Editing a helical minibinder against FlgN

The target was the flagellar protein FlgN from Ferrimonas, a member of a family of export chaperones used in building the bacterial flagellum. The sequence used may cover only one domain.

Target sequence: MSNGALSPLIDAQLGRLQALQDLLEQETQALLERDAETIESLLKQKLRALEELNQADQALANHPELTTLKADEAAMAGVDRCRQRLTLCKERNQHNSQLAEQYLASLGRLQQILNATRNPNAMTYNQEGTTTTGGRLGKAIKA

The site was a long, mostly helical surface, where leucines and isoleucines such as the target's L43, L47, L50, L104 and I113 lay among polar and charged side chains. The binder had 66 residues in three helices, and its first helix made most of the contacts.

Starting binder: MLDKIKEVISEFLKESLYRLMIVYFYNMDGEDAIEKIKEIFEKFRKSEDPSSKIKLFRELLEDVEE

Co-folded model of the target and the binder:
Amino acid sequence: MSNGALSPLIDAQLGRLQALQDLLEQETQALLERDAETIESLLKQKLRALEELNQADQALANHPELTTLKADEAAMAGVDRCRQRLTLCKERNQHNSQLAEQYLASLGRLQQILNATRNPNAMTYNQEGTTTTGGRLGKAIKA
Amino acid sequence: MLDKIKEVISEFLKESLYRLMIVYFYNMDGEDAIEKIKEIFEKFRKSEDPSSKIKLFRELLEDVEE
């Protein structure tokens, strides 16, 4: 029925946000070290963490005691700490996106990605379809 | 409870796409990776719901392991 469990749920959510921040800090290090295997592992963990955050937030948002929560100063302080942590996570994730962009640029892949996602059909054909090499040594045989 | 959590998750996943692309280029031929990246961008552009984006991202990560 009524369970008065909102404070433990808010504390659990803060713990999830702290774990997410730890993953993002590890991701920063993996990006700096160009460690793609660790980046892949961290992406899987980050995805799981985001799923848990979303599910728990939906449960809190639908909780029948939500209006009672707003009158509880201790519980609202917990909510504010969650908001602060979420902002820190967002800032770290944006920083990591910049590092990932630099990583792709250093691999010579960033321009290729931009070309492929903006107008992939036209740019690919212009590079290959207009050359006299025919794009293959087999083209030399075609004649 | 956390106003805009779905919006934040949506932004997290959008900003994670370059990291996913790094993983693709590490795990497959560059031509194969580019084809997957075209599909990823199209699917993410069409998806507006955070739950759909989370599910899509999971499928894309599982696809890398092939």

Every structure and binding outcome here was computed, and nothing was measured. Each round edited the running best, which at first was the starting design.

Round 1 made Y26R, I54L and L61M. In the binder's first helix, Y26 lay against target A36 and E37; in the third, I54 grazed target L47 and E51, and L61 packed on target L43, K44 and L47. On evaluation, this binder was predicted to bind more weakly than the running best and was dropped. L54 gained packing, but R26 lost target E37 and M61 lost target L47. Thinner cover of that hydrophobic patch may have contributed.

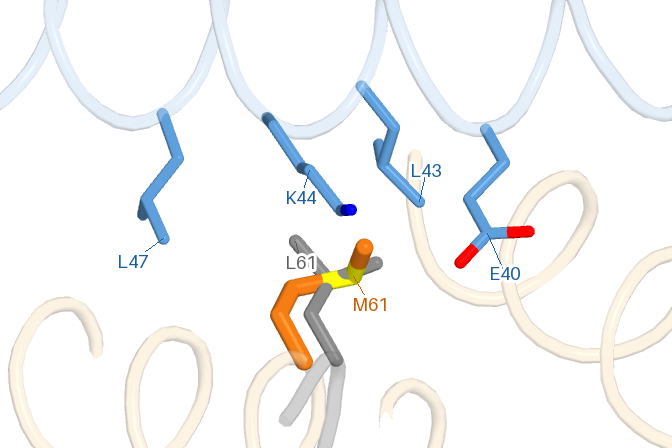
L61M beside target E40, L43, K44 and L47, with the old side chain gray, the new one orange and target residues blue. The close-ups each come from a single predicted structure, whose polar contacts are dashed; a bond that most other predictions lack is treated as absent in the text.

Round 2 made E15N and Y18L in the first helix. E15 touched target Q94 and made a backbone hydrogen bond with target S97, while Y18 rested on target A100, E101 and L104. The pair weakened the predicted interaction and was not kept. L18 still found packing, but N15 only brushed the target, perhaps because asparagine was too short to reach.

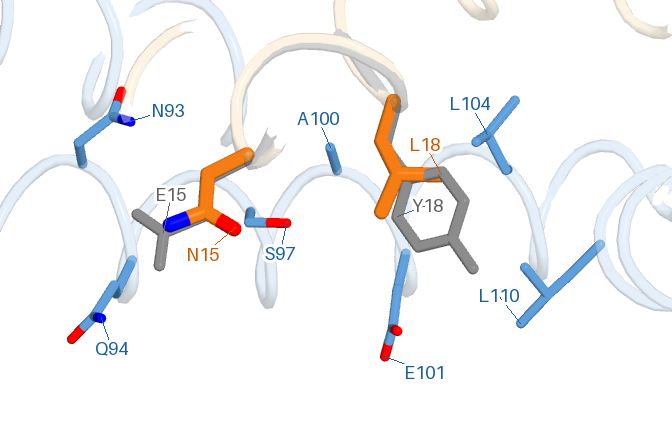
Y18L and E15N with target N93, Q94, S97, A100, E101 and L104.

Round 3 made L13W, F41L and F57S, one in each helix. L13 packed on target L47 and L50, F41 on target T117, and F57 on target L43 and L47. Set against the running best, the variant's predicted binding was far inferior, and it was discarded. L41 held its contact, but W13 had no steady partner and S57 lost target L43. A bulky indole and a small hydroxyl were probably poor replacements along this leucine-rich surface.

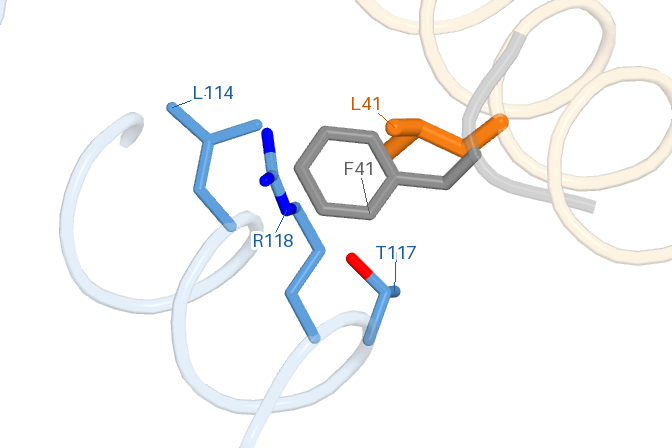
F41L near target L114, T117 and R118.

Round 4 made I5N, K6N and L61V. Early in the first helix, I5 packed on target D57 and K6 skimmed target N54 and Q58; L61 covered target L43, K44 and L47. These edits produced weaker predicted binding and were left behind. V61 kept its partners, N6 had no steady contact, and N5 hydrogen-bonded to target D57, but the binder's first two residues lost their backbone bonds to it. Asparagine is a poor helix former and may have unsettled this end.

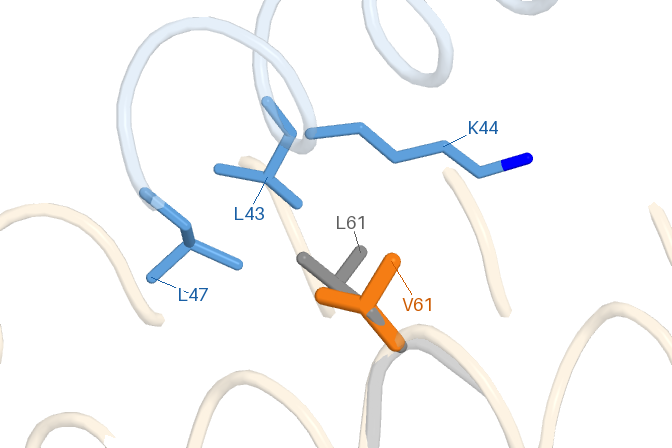
L61V against target L43, K44 and L47.

Round 5 made M1S and R19L. The N-terminal M1 packed on target L60 and V79, with a backbone bond to target D57. R19, midway along the first helix, formed a salt bridge with target E27, hydrogen-bonded to target N93 and packed widely, though close to the like charge of target K46. Carrying both edits, the binder was expected to attach about as firmly, so the running best stood. S1 made little contact, and L19 kept much of the packing without the polar bonds, suggesting that those bonds brought little net benefit.

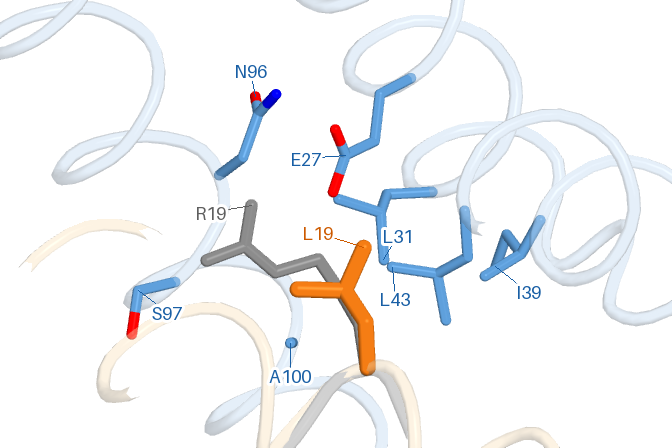
R19L among target E27, L31, I39, L43, N96, S97 and A100.

Round 6 made I5Y, I9L and I22F along the first helix. I5 touched target D57, I9 lay on target L50 and N54, and I22 on target A100, Y103 and L104. This binder was predicted to bind far more weakly and was rejected. It could not be placed reliably on the target, so no new contacts could be read. Crowding by the added rings was one possible cause.

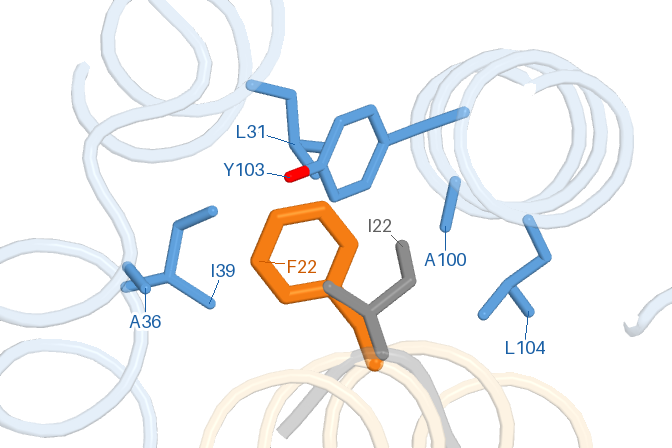
I22F with target L31, A36, I39, A100, Y103 and L104.

Round 7 made F41W and R58M. F41, in the second helix, touched target T117; R58, in the third, packed on target L47 and paired with target E51. The edits weakened the modelled interaction and went no further. W41 added a hydrogen bond to the backbone of target T117, while M58 packed on target L47 and R48. Methionine could not keep the salt bridge, a plausible cost, though the larger ring might also have been responsible.

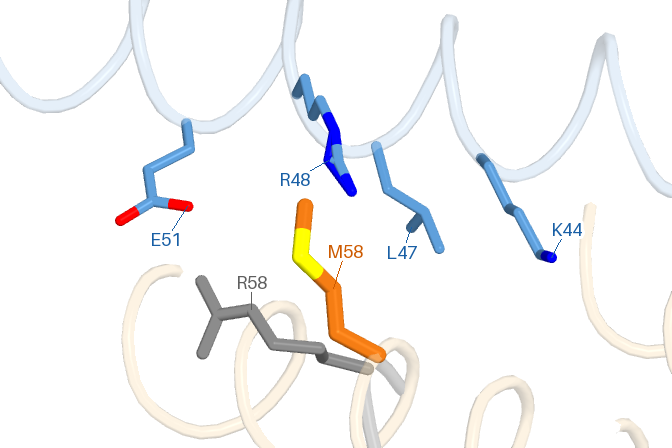
R58M near target K44, L47, R48 and E51.

Round 8 made Y18I and S51D. Y18 lay on target A100, E101 and L104, and S51, in the third helix, had no steady partner. Against the running best, predicted binding was essentially indistinguishable, and neither edit was adopted. I18 lost target L104, and D51 just reached target N54. The ring at binder position 18 seemed dispensable, which cast more suspicion on E15N in round 2.

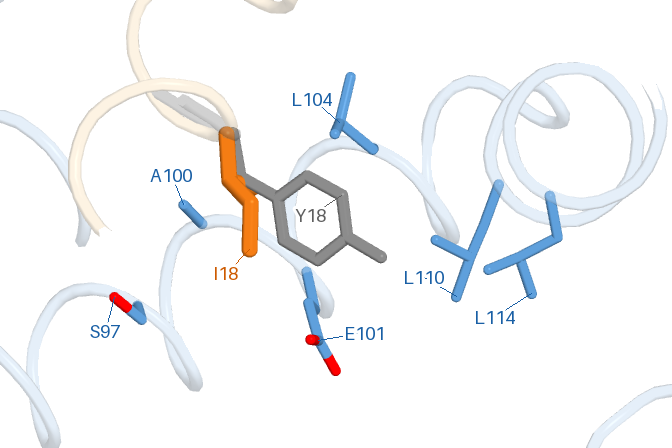
Y18I with target S97, A100, E101, L104, L110 and L114.

Round 9 made K6P and R19A. K6 only grazed target N54 and Q58, while R19 bonded to target E27 and N93 and sat near target K46. The result was tighter predicted binding, and this became the running best. P6 brushed target D57, and A19 touched only target L43. Alanine may have spared the cost of burying a long, charged side chain beside a lysine. Yet leucine had also removed that charge without a gain, so small size or the proline may have mattered; the contacts did not settle it.

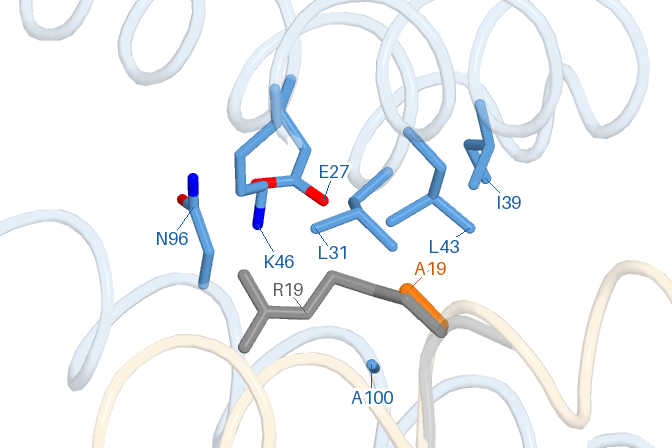
R19A among target E27, L31, I39, L43, K46, N96 and A100.

Round 10 made L20K, R58I and L61Y. L20, in the first helix, just reached target L43, R58 held target L47 and E51, and L61 lay on target L43 and K44. With these edits the binder was expected to attach far less firmly, and they were dropped. K20 put a charge against target L43, I58 lost the salt bridge and target L47, and Y61 shifted onto target L43 and L47. A lysine on a hydrophobic patch and the missing ion pair were both likely costs.

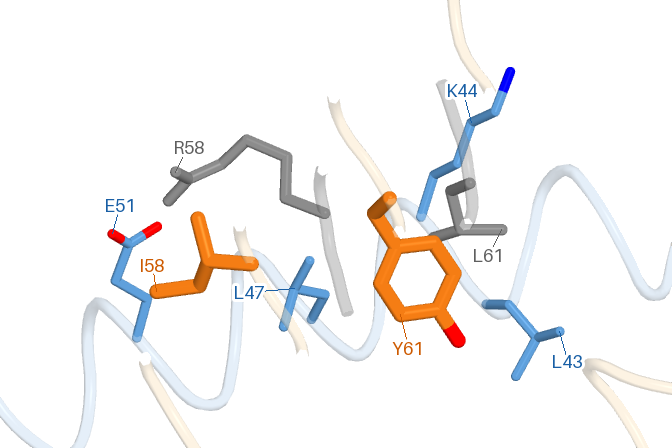
L61Y and R58I with target L43, K44, L47 and E51.

Round 11 made A19G, M21I and K38V. A19 touched target L43, M21 in the same helix touched target L104 and I113, and K38 in the second touched target A116. This binder was predicted to bind about as strongly as the running best, which stayed. I21 and V38 kept the same partners, and G19 made only glancing contact, suggesting that binder position 19 needed little side chain.

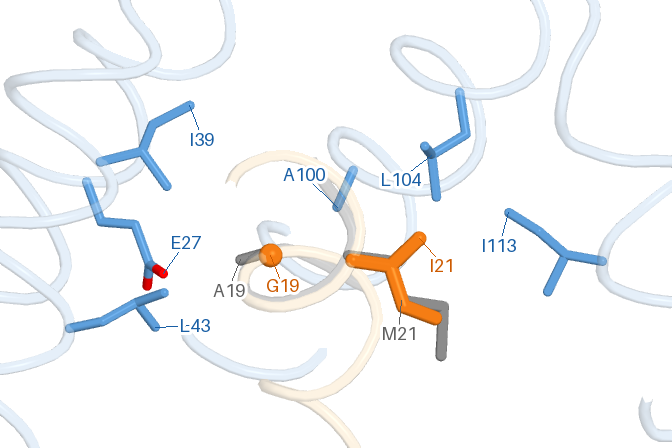
M21I and A19G with target E27, I39, L43, A100, L104 and I113.

Round 12 made M1D, L2I and N27R. In the running best, M1 lay on target L66 and K70, L2 on target L60 and V79, and N27, late in the first helix, hydrogen-bonded to target E40. The edits left the predicted interaction much as it was and were not retained. D1 made little contact, I2 kept target L60 alone, and R27 formed a salt bridge with target E40. Either these outlying contacts mattered little, or gains and losses cancelled.

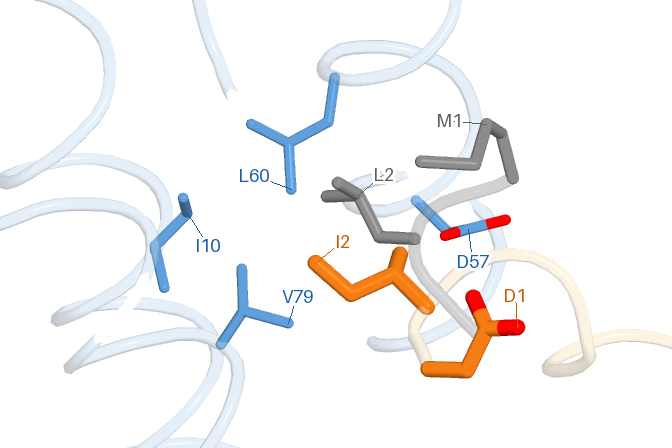
M1D and L2I with target I10, D57, L60 and V79, the old binder laid onto the new pose.

Round 13 made M1S, F12M and I22V. M1 touched target L66 and K70; F12 sat among target L20, L24, L50, C89, K90 and N93; I22 lay on target A100, Y103 and L104. The variant's predicted binding was superior, and it became the running best. S1 made little contact, V22 kept target Y103 and L104, and M12 kept the leucines and the backbone bond with target N93. Binder L2 and I9 newly reached target Q13 and L53, respectively. Slimmer side chains may have let the helix seat better, though no edit was isolated.

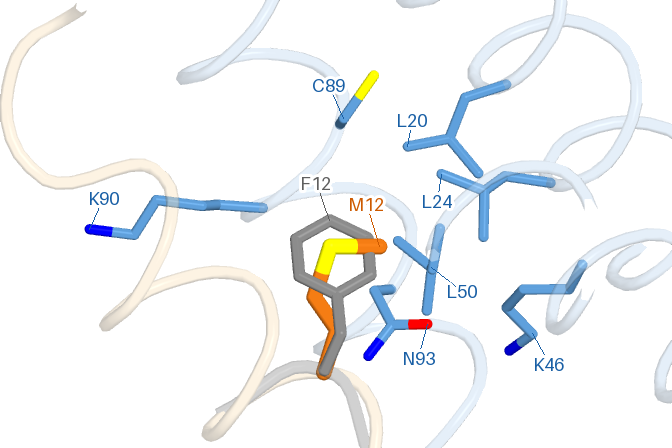
F12M among target L20, L24, K46, L50, C89, K90 and N93.

Round 14 made Y18P and M21S. Y18 now hydrogen-bonded to target E101 and packed on target L104 and L137, while M21 covered target L104 and I113. The pair produced roughly unaltered predicted binding and was not taken up. P18 touched target A100 and E101, and S21 only target L104. Lost packing and a mid-helix proline would usually be costly, and the contacts did not explain the tolerance.

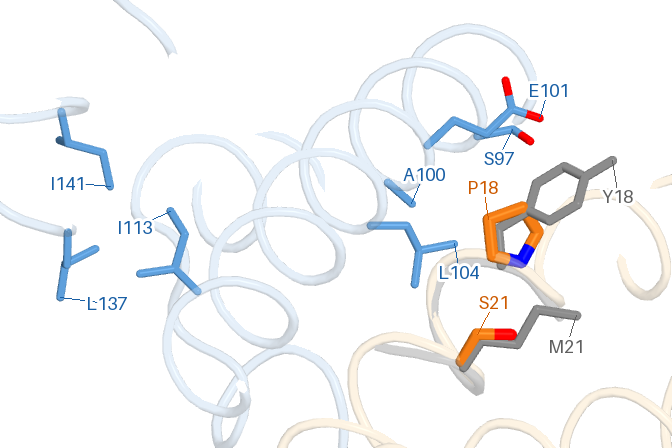
Y18P and M21S with target S97, A100, E101, L104, I113 and L137.

Round 15 made Y26H and S47A. Y26 rested on target A36 and E37, and S47, in a binder loop, had no steady partner. So edited, the binder was expected to attach with about equal firmness, and the running best remained. A47 stayed clear of the target, while H26 exchanged target E37 for a hydrogen bond and packing with target Y103, apparently an even trade.

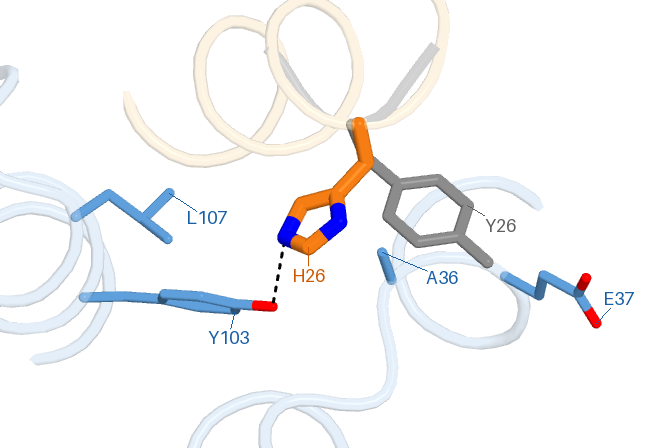
Y26H with target A36, E37, Y103 and L107.

Round 16 made I5L and S16D in the first helix. I5 touched target D57, and S16 hydrogen-bonded to target K46. This binder was predicted to bind about as strongly as the running best and did not replace it. L5 also reached target L53 and L86. D16 formed a salt bridge with target K46 and a hydrogen bond with target N93, but sat near target E27, whose like charge may have offset the gains.

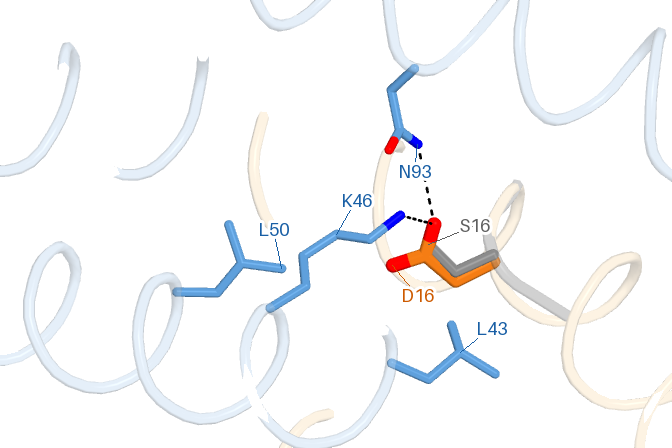
S16D with target L43, K46, L50 and N93.

Round 17 made S16D, L20V and E65D. S16 bonded to target K46, L20 packed on target L43, and E65, late in the third helix, paired with target K44 near target E40. The edits left the modelled interaction about the same and were set aside. D16 repeated its mix of attraction and repulsion, D65 kept the salt bridge, and V20 drew back from target L43. Again, the added ion pair brought no evident gain.

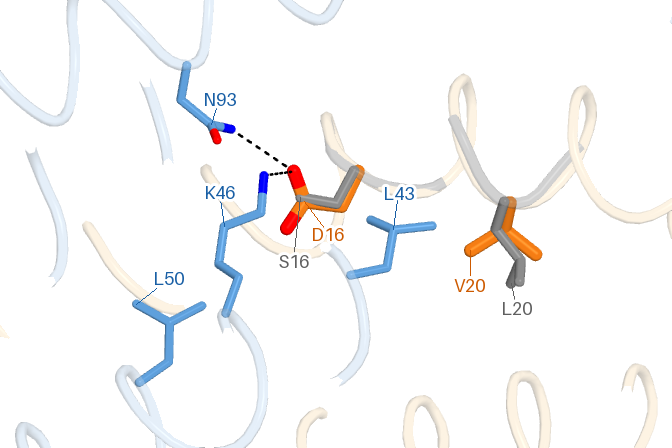
S16D and L20V with target L43, K46, L50 and N93.

Round 18 made M12F and I34S. M12 sat among target L20, L24, L50 and N93, and I34, in the second helix, touched target Q112. Against the running best, predicted binding was inferior, so neither edit was kept. F12 regained target C89 and K90 but missed target L24, binder I9 lost target L53, and S34 had no steady contact. That fitted a preference for flexible methionine, although losing the isoleucine could equally have been the cause.

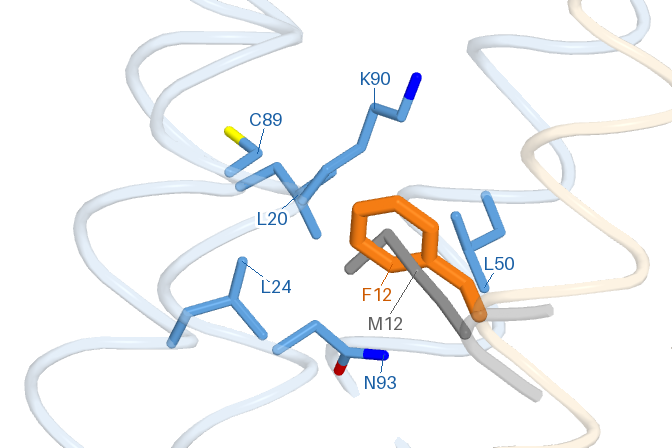
M12F among target L20, L24, L50, C89, K90 and N93.

The overall best was the round 13 design, carrying M1S, K6P, F12M, R19A and I22V. It had a confidently modelled interface and was predicted to bind far better than the start.

Final binder: SLDKIPEVISEMLKESLYALMVVYFYNMDGEDAIEKIKEIFEKFRKSEDPSSKIKLFRELLEDVEE

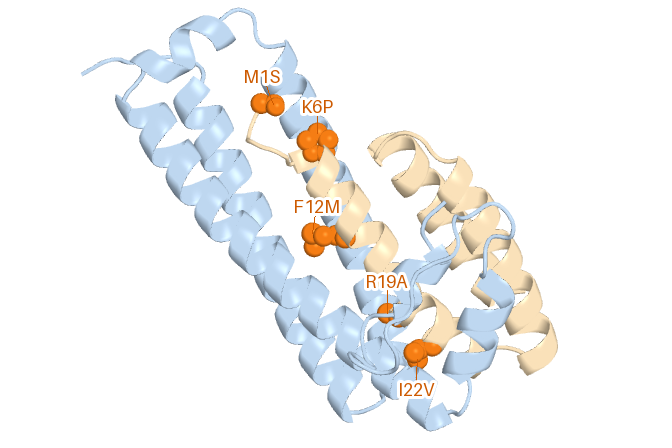
The whole final complex, with the target pale blue, the binder pale orange and the side chains that differ from the start as orange spheres.

Since edits always came in groups, preferences at single positions remained inferences. For this target, the predictions favored a long helix with modestly sized hydrophobic side chains: binder I9 and L13 on target L50, methionine at position 12 among the target's leucines, a small residue at 19, and valine at 22 against target Y103 and L104. The favored designs also kept binder F57 and L61 over the patch around target L43, and the polar links from binder E15 to target N93 and from binder R58 to target E51. Binder positions 1, 18 and 21 were comparatively forgiving.

The predictions argued against sets of edits that put large rings at binder positions 5, 13 or 22, made 20, 34 or 57 polar, or replaced R58 or L61. Extra salt bridges from binder positions 16 and 27 brought no predicted gain, and fit appeared to matter more than added contacts.